Researcher: The target is acyl carrier protein from Chryseobacterium: MENNNPFLKVSDIKDLIRHLSDELNKRDDAEVVEFEVDLYWNIMDEELYNPYDEPGGFTMGSLTEDWEFLQKVVMGERQMIDYDLYKLASILKFLGKSNIIQKE

The starting antibody Fv, numbered sequentially along each chain, is: VH: QVQLVQSGAEVKKPGASVKVSCKASGYTFTKFGMHWVRQAPGQGLEWMGRINAKYGLTKYAPRLQDRVTMTRDTSTSTVYMELSSLRSEDTAVYYCARIWLTGGDYNDYWGQGTTVTVSS VL: DVVMTQSPLSLPVTLGQPASISCKSSQSLLSSDGITWLNWFQQRPGQSPRRLIYEGSNRDSGVPDRFSGSGSGTDFTLKISRVEAEDVGVYYCMQTYLLPYTFGQGTRLEIK

Predicted complex (target, then binder):
Amino acid sequence: MENNNPFLKVSDIKDLIRHLSDELNKRDDAEVVEFEVDLYWNIMDEELYNPYDEPGGFTMGSLTEDWEFLQKVVMGERQMIDYDLYKLASILKFLGKSNIIQKE
Amino acid sequence: QVQLVQSGAEVKKPGASVKVSCKASGYTFTKFGMHWVRQAPGQGLEWMGRINAKYGLTKYAPRLQDRVTMTRDTSTSTVYMELSSLRSEDTAVYYCARIWLTGGDYNDYWGQGTTVTVSS
Amino acid sequence: DVVMTQSPLSLPVTLGQPASISCKSSQSLLSSDGITWLNWFQQRPGQSPRRLIYEGSNRDSGVPDRFSGSGSGTDFTLKISRVEAEDVGVYYCMQTYLLPYTFGQGTRLEIK
């Protein structure tokens, strides 16, 4: 392979998700994390990765709506689509702020 | 090919419980959720809840959540709905249904319905 | 709960004529990813329900093309371009946007 572009291996992504699952398994399955905040601002993807210009605008998302729609996948009512990765990213960012994974 | 076959009609007294079964065949049972929907005589449809067949995770309509329990047995590809503390207004036909919400990949399939009659 | 309101509740139609059923939701059913969480079901006399339309306007496999769904946001319409005898039954809209999932009251379609 003569292409020098950086890349992600799908197997490494799977391994990282497994590590996250292992950390969450240290917590009680009955434990809940409350949505103490809901609305959040987004920068559009085409602006997000442009370091040369300030964002032109923002969109508003809802953590509780993102979670509701992700639950439809969990419940076997629909297939995951690429847009669900955006919803999952918002949930993971919220969990990071909530310190769900403890050091020690 | 996909089939949902429900248990037979039930006659119950107020205060009793009923457990309706729904046996699935013709598809990968654990890939799909199952819904329960009921219909009182001459009335419309009421969504009761759903169960994830793989893990047994449930979501119930709030009106019923204190009285309804849904379970499944993956070894027999069967889901169950139990409704307790029966009242006369629970008289209805109870349906199980496999419903796919988005995309055209899978049609819905419904059981034949189970009539539950609650009378004193 | 999201309230689904159908009109008319009773719809007598002459064979071969069009029929139109309205469904209104108490809030928008359009999610940010462009999905409209609105379904239409048909229940023929003595039978289990059957879905006709998903995502507001898409016909399920095996549904005749005389059935069409339209609408946006909170206002939805099911149309039958030419009513046939087999179309007799009750039609329900159903929202699957938020739990609990809810149906409209039903529209009974009958042949005059």

Modeller: All structures and binding effects here are computed, and only experiments could confirm them.

Researcher: What happens with heavy-chain R50V together with light-chain T96Y?

Modeller: This candidate is predicted to bind far worse. In the starting design, heavy-chain R50 in CDR-H2 lies against target M75 and forms a salt bridge with E77, while the backbone of light-chain T96 in CDR-L3 hydrogen-bonds to target K72. The mutant has no reliable pose, and neither mutation can be singled out. The start remains our template.

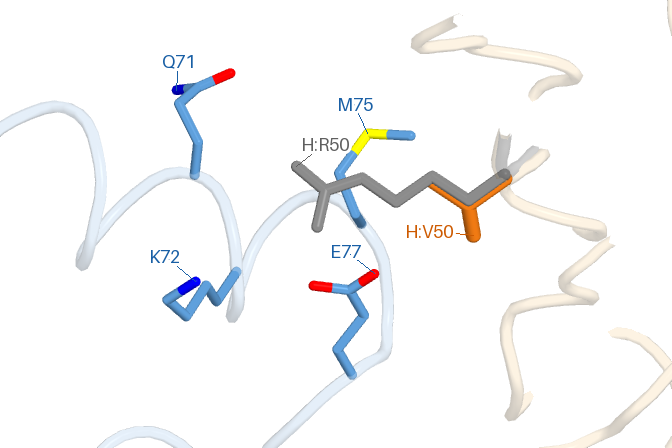
Heavy-chain R50V overlaid on the earlier pose, with the old side chain gray, the new one orange, and target Q71, K72, M75 and E77 blue. The close-ups each come from a single predicted structure, whose polar contacts are dashed; some don't hold up in repeat predictions, and the text doesn't count them.

Researcher: And heavy-chain N52S?

Modeller: It is predicted to bind better and becomes the template. Serine keeps this CDR-H2 position's contact with target M75 but loses asparagine's hydrogen bond to the V74 backbone. Meanwhile, heavy-chain Y55 settles against target V74, and light-chain S32 gains hydrogen bonds to target E65. The smaller side chain may let the surrounding loops seat more comfortably.

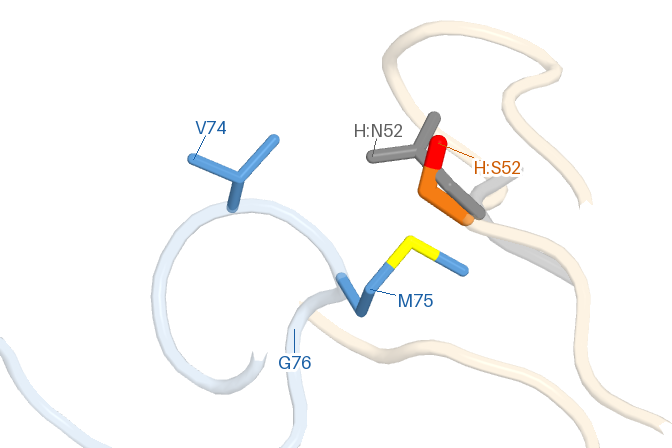
Heavy-chain N52S beside target V74, M75 and G76.

Researcher: What about heavy-chain L101I with light-chain D33E?

Modeller: The pair is predicted to bind much worse than the template. Heavy-chain L101 in CDR-H3 touches target K72 and E77, sharing a backbone hydrogen bond with the latter. Light-chain D33 in CDR-L1 meets target Y83 and pairs with K87. Isoleucine's branching near the backbone could disturb CDR-H3, but with two mutations and no dependable pose, that is conjecture.

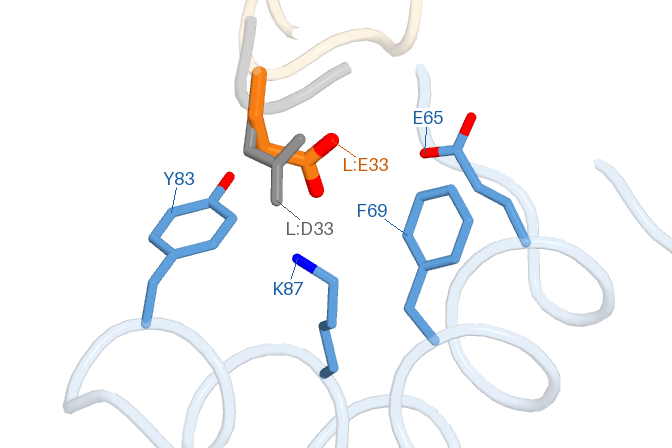
Light-chain D33E overlaid on the earlier pose, near target E65, F69, Y83 and K87.

Researcher: How does heavy-chain W100Y fare?

Modeller: Predicted binding is far worse. The CDR-H3 tryptophan spreads across the target loop from G76 through Q79. Tyrosine retains target E77, R78 and Q79 and adds a hydrogen bond to the Q79 backbone, but loses G76. The broader double ring apparently matters more than the extra bond.

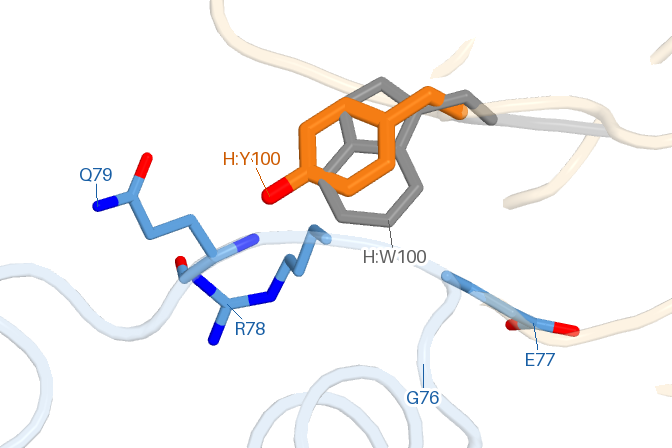
Heavy-chain W100Y with target G76, E77, R78 and Q79.

Researcher: What does heavy-chain R50I do?

Modeller: This one is predicted to bind better, and it joins N52S in the template. The arginine it replaces forms salt bridges with target E68 and E77 but also sits near the positive K72. Isoleucine preserves the packing against target M75 and E77 without that likely repulsion.

Elsewhere, heavy-chain K59 reaches target M75, while light-chain L98 and the L99 backbone engage target E68. Heavy-chain H35 lets go of target E77, and heavy-chain L101 of target K72. Salt bridges can evidently be dispensable when the charge has an unfavorable neighbor.

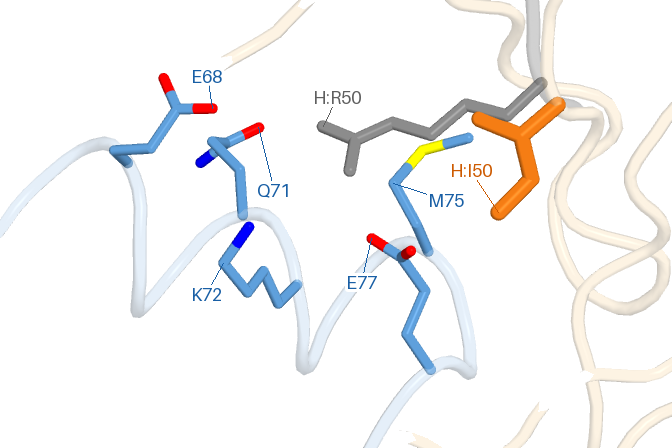
Heavy-chain R50I among target E68, Q71, K72, M75 and E77.

Researcher: And light-chain D33E by itself?

Modeller: It is predicted to bind about as well, so the template stays. Glutamate is one carbon longer with the same charge, and it keeps both the contact with target Y83 and the salt bridge to K87. The light-chain S32 backbone loses its bond to target E65. This casts suspicion on heavy-chain L101I in the earlier pair, although the template has since changed.

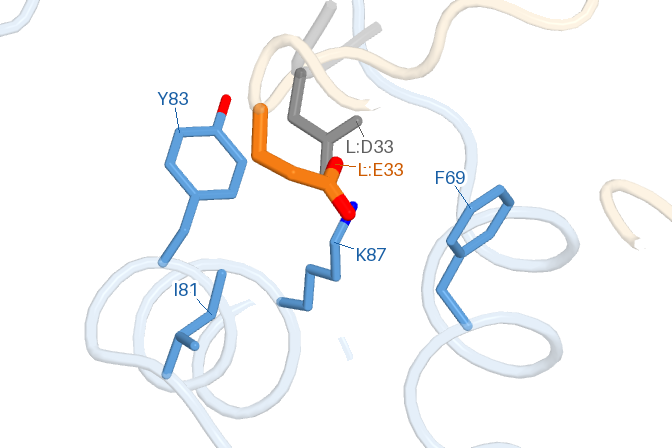
Light-chain D33E near target F69, I81, Y83 and K87.

Researcher: What comes of heavy-chain K31T?

Modeller: Predicted binding is essentially unchanged, and the mutation is not kept. Lysine and threonine both merely graze target G76 from CDR-H1, so the length and charge of this side chain probably count for little.

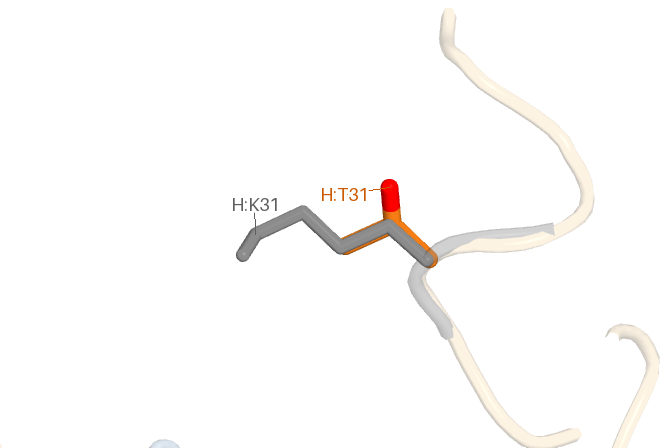
Heavy-chain K31T, with no target residue close enough to draw.

Researcher: How about heavy-chain S52I?

Modeller: That candidate is predicted to bind far worse. Serine rests against target M75, whereas the isoleucine version yields no trustworthy pose. A larger, branched side chain may simply not fit beside that part of the target.

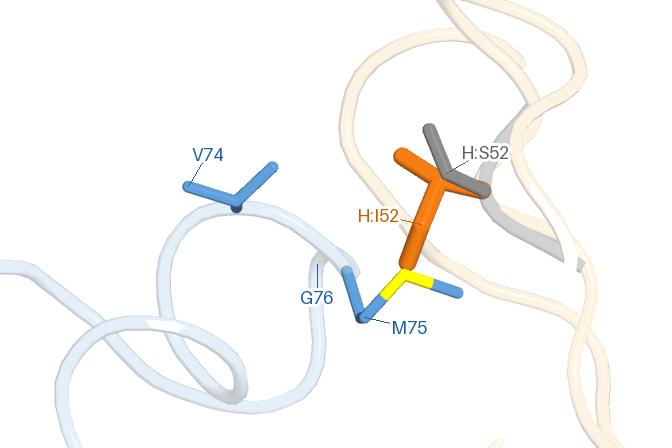
Heavy-chain S52I overlaid on the earlier pose, beside target V74, M75 and G76.

Researcher: And heavy-chain L57D, in the same loop?

Modeller: It is predicted to bind much worse. Leucine makes a hydrophobic contact with target M75. With aspartate, the antibody adopts a different pose, in which this residue meets target V37, D38 and L39 and hydrogen-bonds to the backbone of the last two. A charge is probably unwelcome beside the methionine, and new bonds elsewhere need not mean improvement.

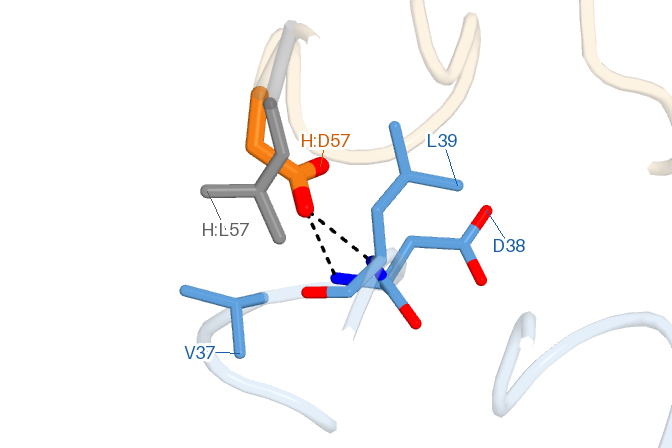
Heavy-chain L57D, with the old binder overlaid on the new pose, near target V37, D38 and L39.

Researcher: What is the effect of heavy-chain F32L?

Modeller: Far worse binding is predicted. The CDR-H1 phenylalanine only brushes target M75 and G76, and leucine brushes just G76, so direct contacts hardly explain the drop. However, heavy-chain Y55 leaves target V74, and the light-chain S32 backbone loses its bond to target E65. The ring may support the loop's shape.

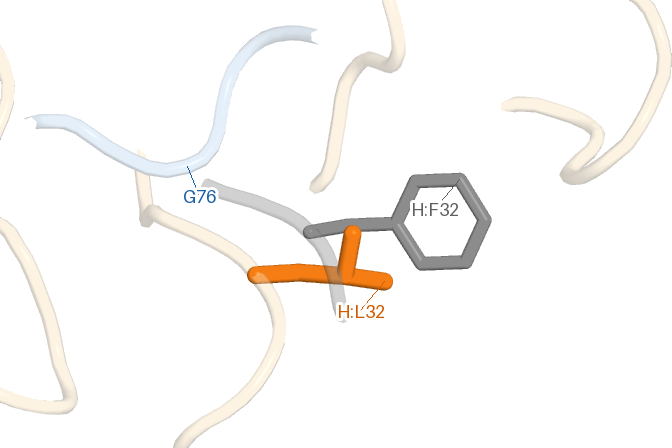
Heavy-chain F32L near target G76.

Researcher: Suppose heavy-chain S52L comes with light-chain T96D?

Modeller: Together they are predicted to bind much worse. Leucine still touches target M75, and aspartate retains the backbone bond to target K72. Yet heavy-chain Y55 loses target V74, and light-chain W37 loses target R78. Extra bulk at heavy-chain 52 would fit the isoleucine result, but the new light-chain charge could also contribute.

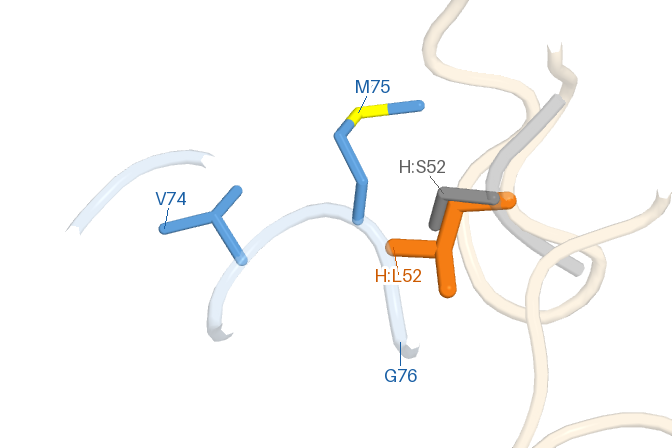
Heavy-chain S52L beside target V74, M75 and G76.

Researcher: What about light-chain D33E/L99T?

Modeller: This candidate is predicted to bind better, and both mutations enter the template. Glutamate maintains the contacts with target Y83 and K87. In CDR-L3, threonine keeps leucine's backbone bond to target E68 and adds another through its hydroxyl. Heavy-chain K59 trades target M75 for a salt bridge with E68, and light-chain S32 shifts from target E65 to Y83 and K87. Since D33E alone is neutral on the same template, L99T probably drives the gain, though the two may cooperate.

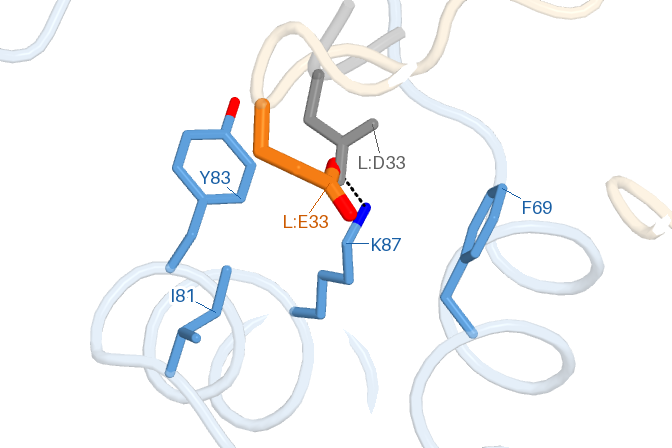
Light-chain D33E with target F69, I81, Y83 and K87.

Researcher: And next door, light-chain L98R?

Modeller: It is predicted to bind about the same, so leucine stays. Either side chain lies against target E68, and arginine forms no salt bridge despite its complementary charge. Heavy-chain L57 picks up a contact with target M75, without evident benefit.

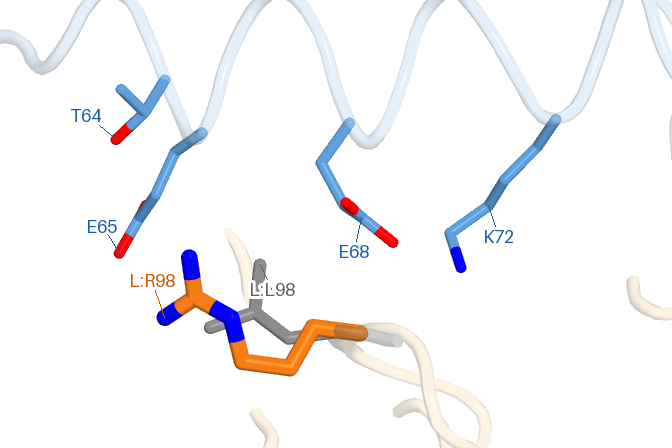
Light-chain L98R near target T64, E65, E68 and K72.

Researcher: How does heavy-chain S52Y do alongside light-chain S31L?

Modeller: The combination is predicted to bind far worse. Both new residues reach further than serine: tyrosine adds target G76 to M75, and the CDR-L1 leucine adds target E65 to F69. Heavy-chain L57 and L101 also gain target M75 and K72, respectively. But heavy-chain Y55 loses target V74, and light-chain S32 no longer packs against target Y83. Crowding is plausible, though the two mutations' effects cannot be separated.

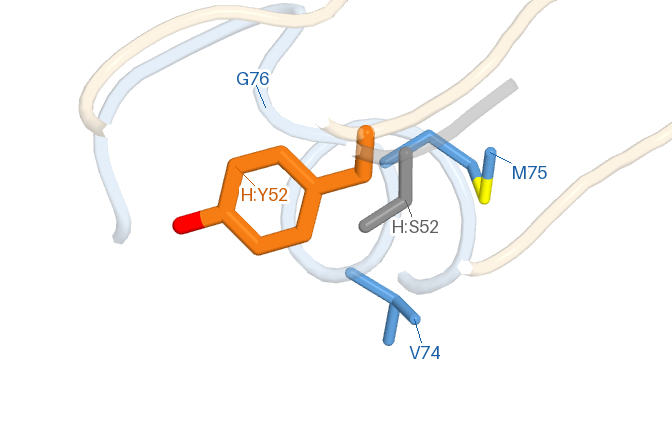
Heavy-chain S52Y beside target V74, M75 and G76.

Researcher: What happens with heavy-chain G33K?

Modeller: Binding is predicted to be much worse, leaving the template unchanged. This CDR-H1 glycine hydrogen-bonds, backbone to backbone, with target M75 and G76. The lysine mutant cannot be placed reliably, perhaps because so close an approach leaves no room for a long side chain.

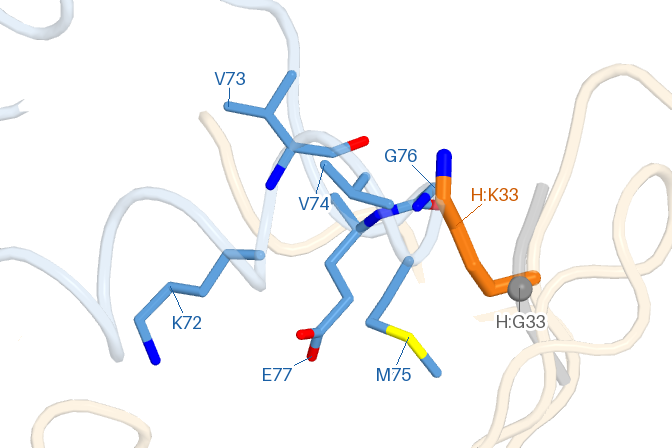
Heavy-chain G33K overlaid on the earlier pose, near target K72 through E77.

Researcher: Which design comes out best overall?

Modeller: The one carrying heavy-chain R50I/N52S and light-chain D33E/L99T. It is predicted to bind far better than the start, with moderate confidence in the modelled interface. Its sequence is: VH: QVQLVQSGAEVKKPGASVKVSCKASGYTFTKFGMHWVRQAPGQGLEWMGIISAKYGLTKYAPRLQDRVTMTRDTSTSTVYMELSSLRSEDTAVYYCARIWLTGGDYNDYWGQGTTVTVSS VL: DVVMTQSPLSLPVTLGQPASISCKSSQSLLSSEGITWLNWFQQRPGQSPRRLIYEGSNRDSGVPDRFSGSGSGTDFTLKISRVEAEDVGVYYCMQTYLTPYTFGQGTRLEIK

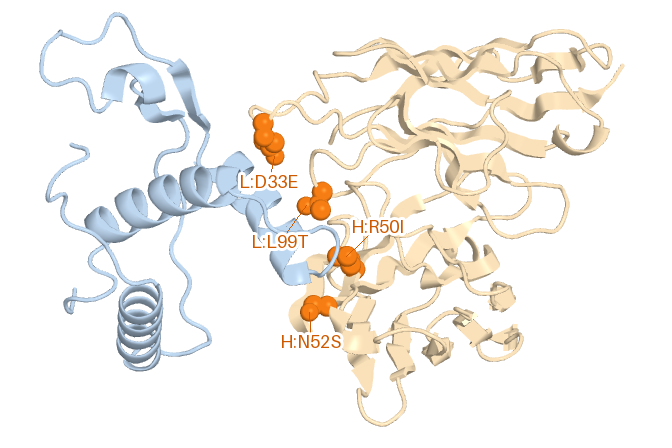
The final complex, with the target pale blue, the binder pale orange, and side chains that differ from the start as orange spheres.

Researcher: So what does this target want from a binder?

Modeller: The predictions favor a close heavy-chain fit around target V74 through Q79. That means glycine at heavy-chain 33 and leucine at 101 making backbone bonds, tryptophan at 100 covering the loop, a small serine at 52, tyrosine at 55 and an uncharged isoleucine at 50.

On the target's helices, they favor light-chain W37 and Y97 as aromatic partners for target F69, and light-chain Y101 hydrogen-bonding to target K72 and E77. Either acidic residue at light-chain 33 suits target K87, while target E68 takes a hydroxyl from light-chain T99 and a positive charge from heavy-chain K59.

In the heavy chain, the predictions argue against bulk at 33 or 52, a smaller ring at 100 and a negative charge at 57. They also favor keeping heavy-chain F32, even though it scarcely meets the target.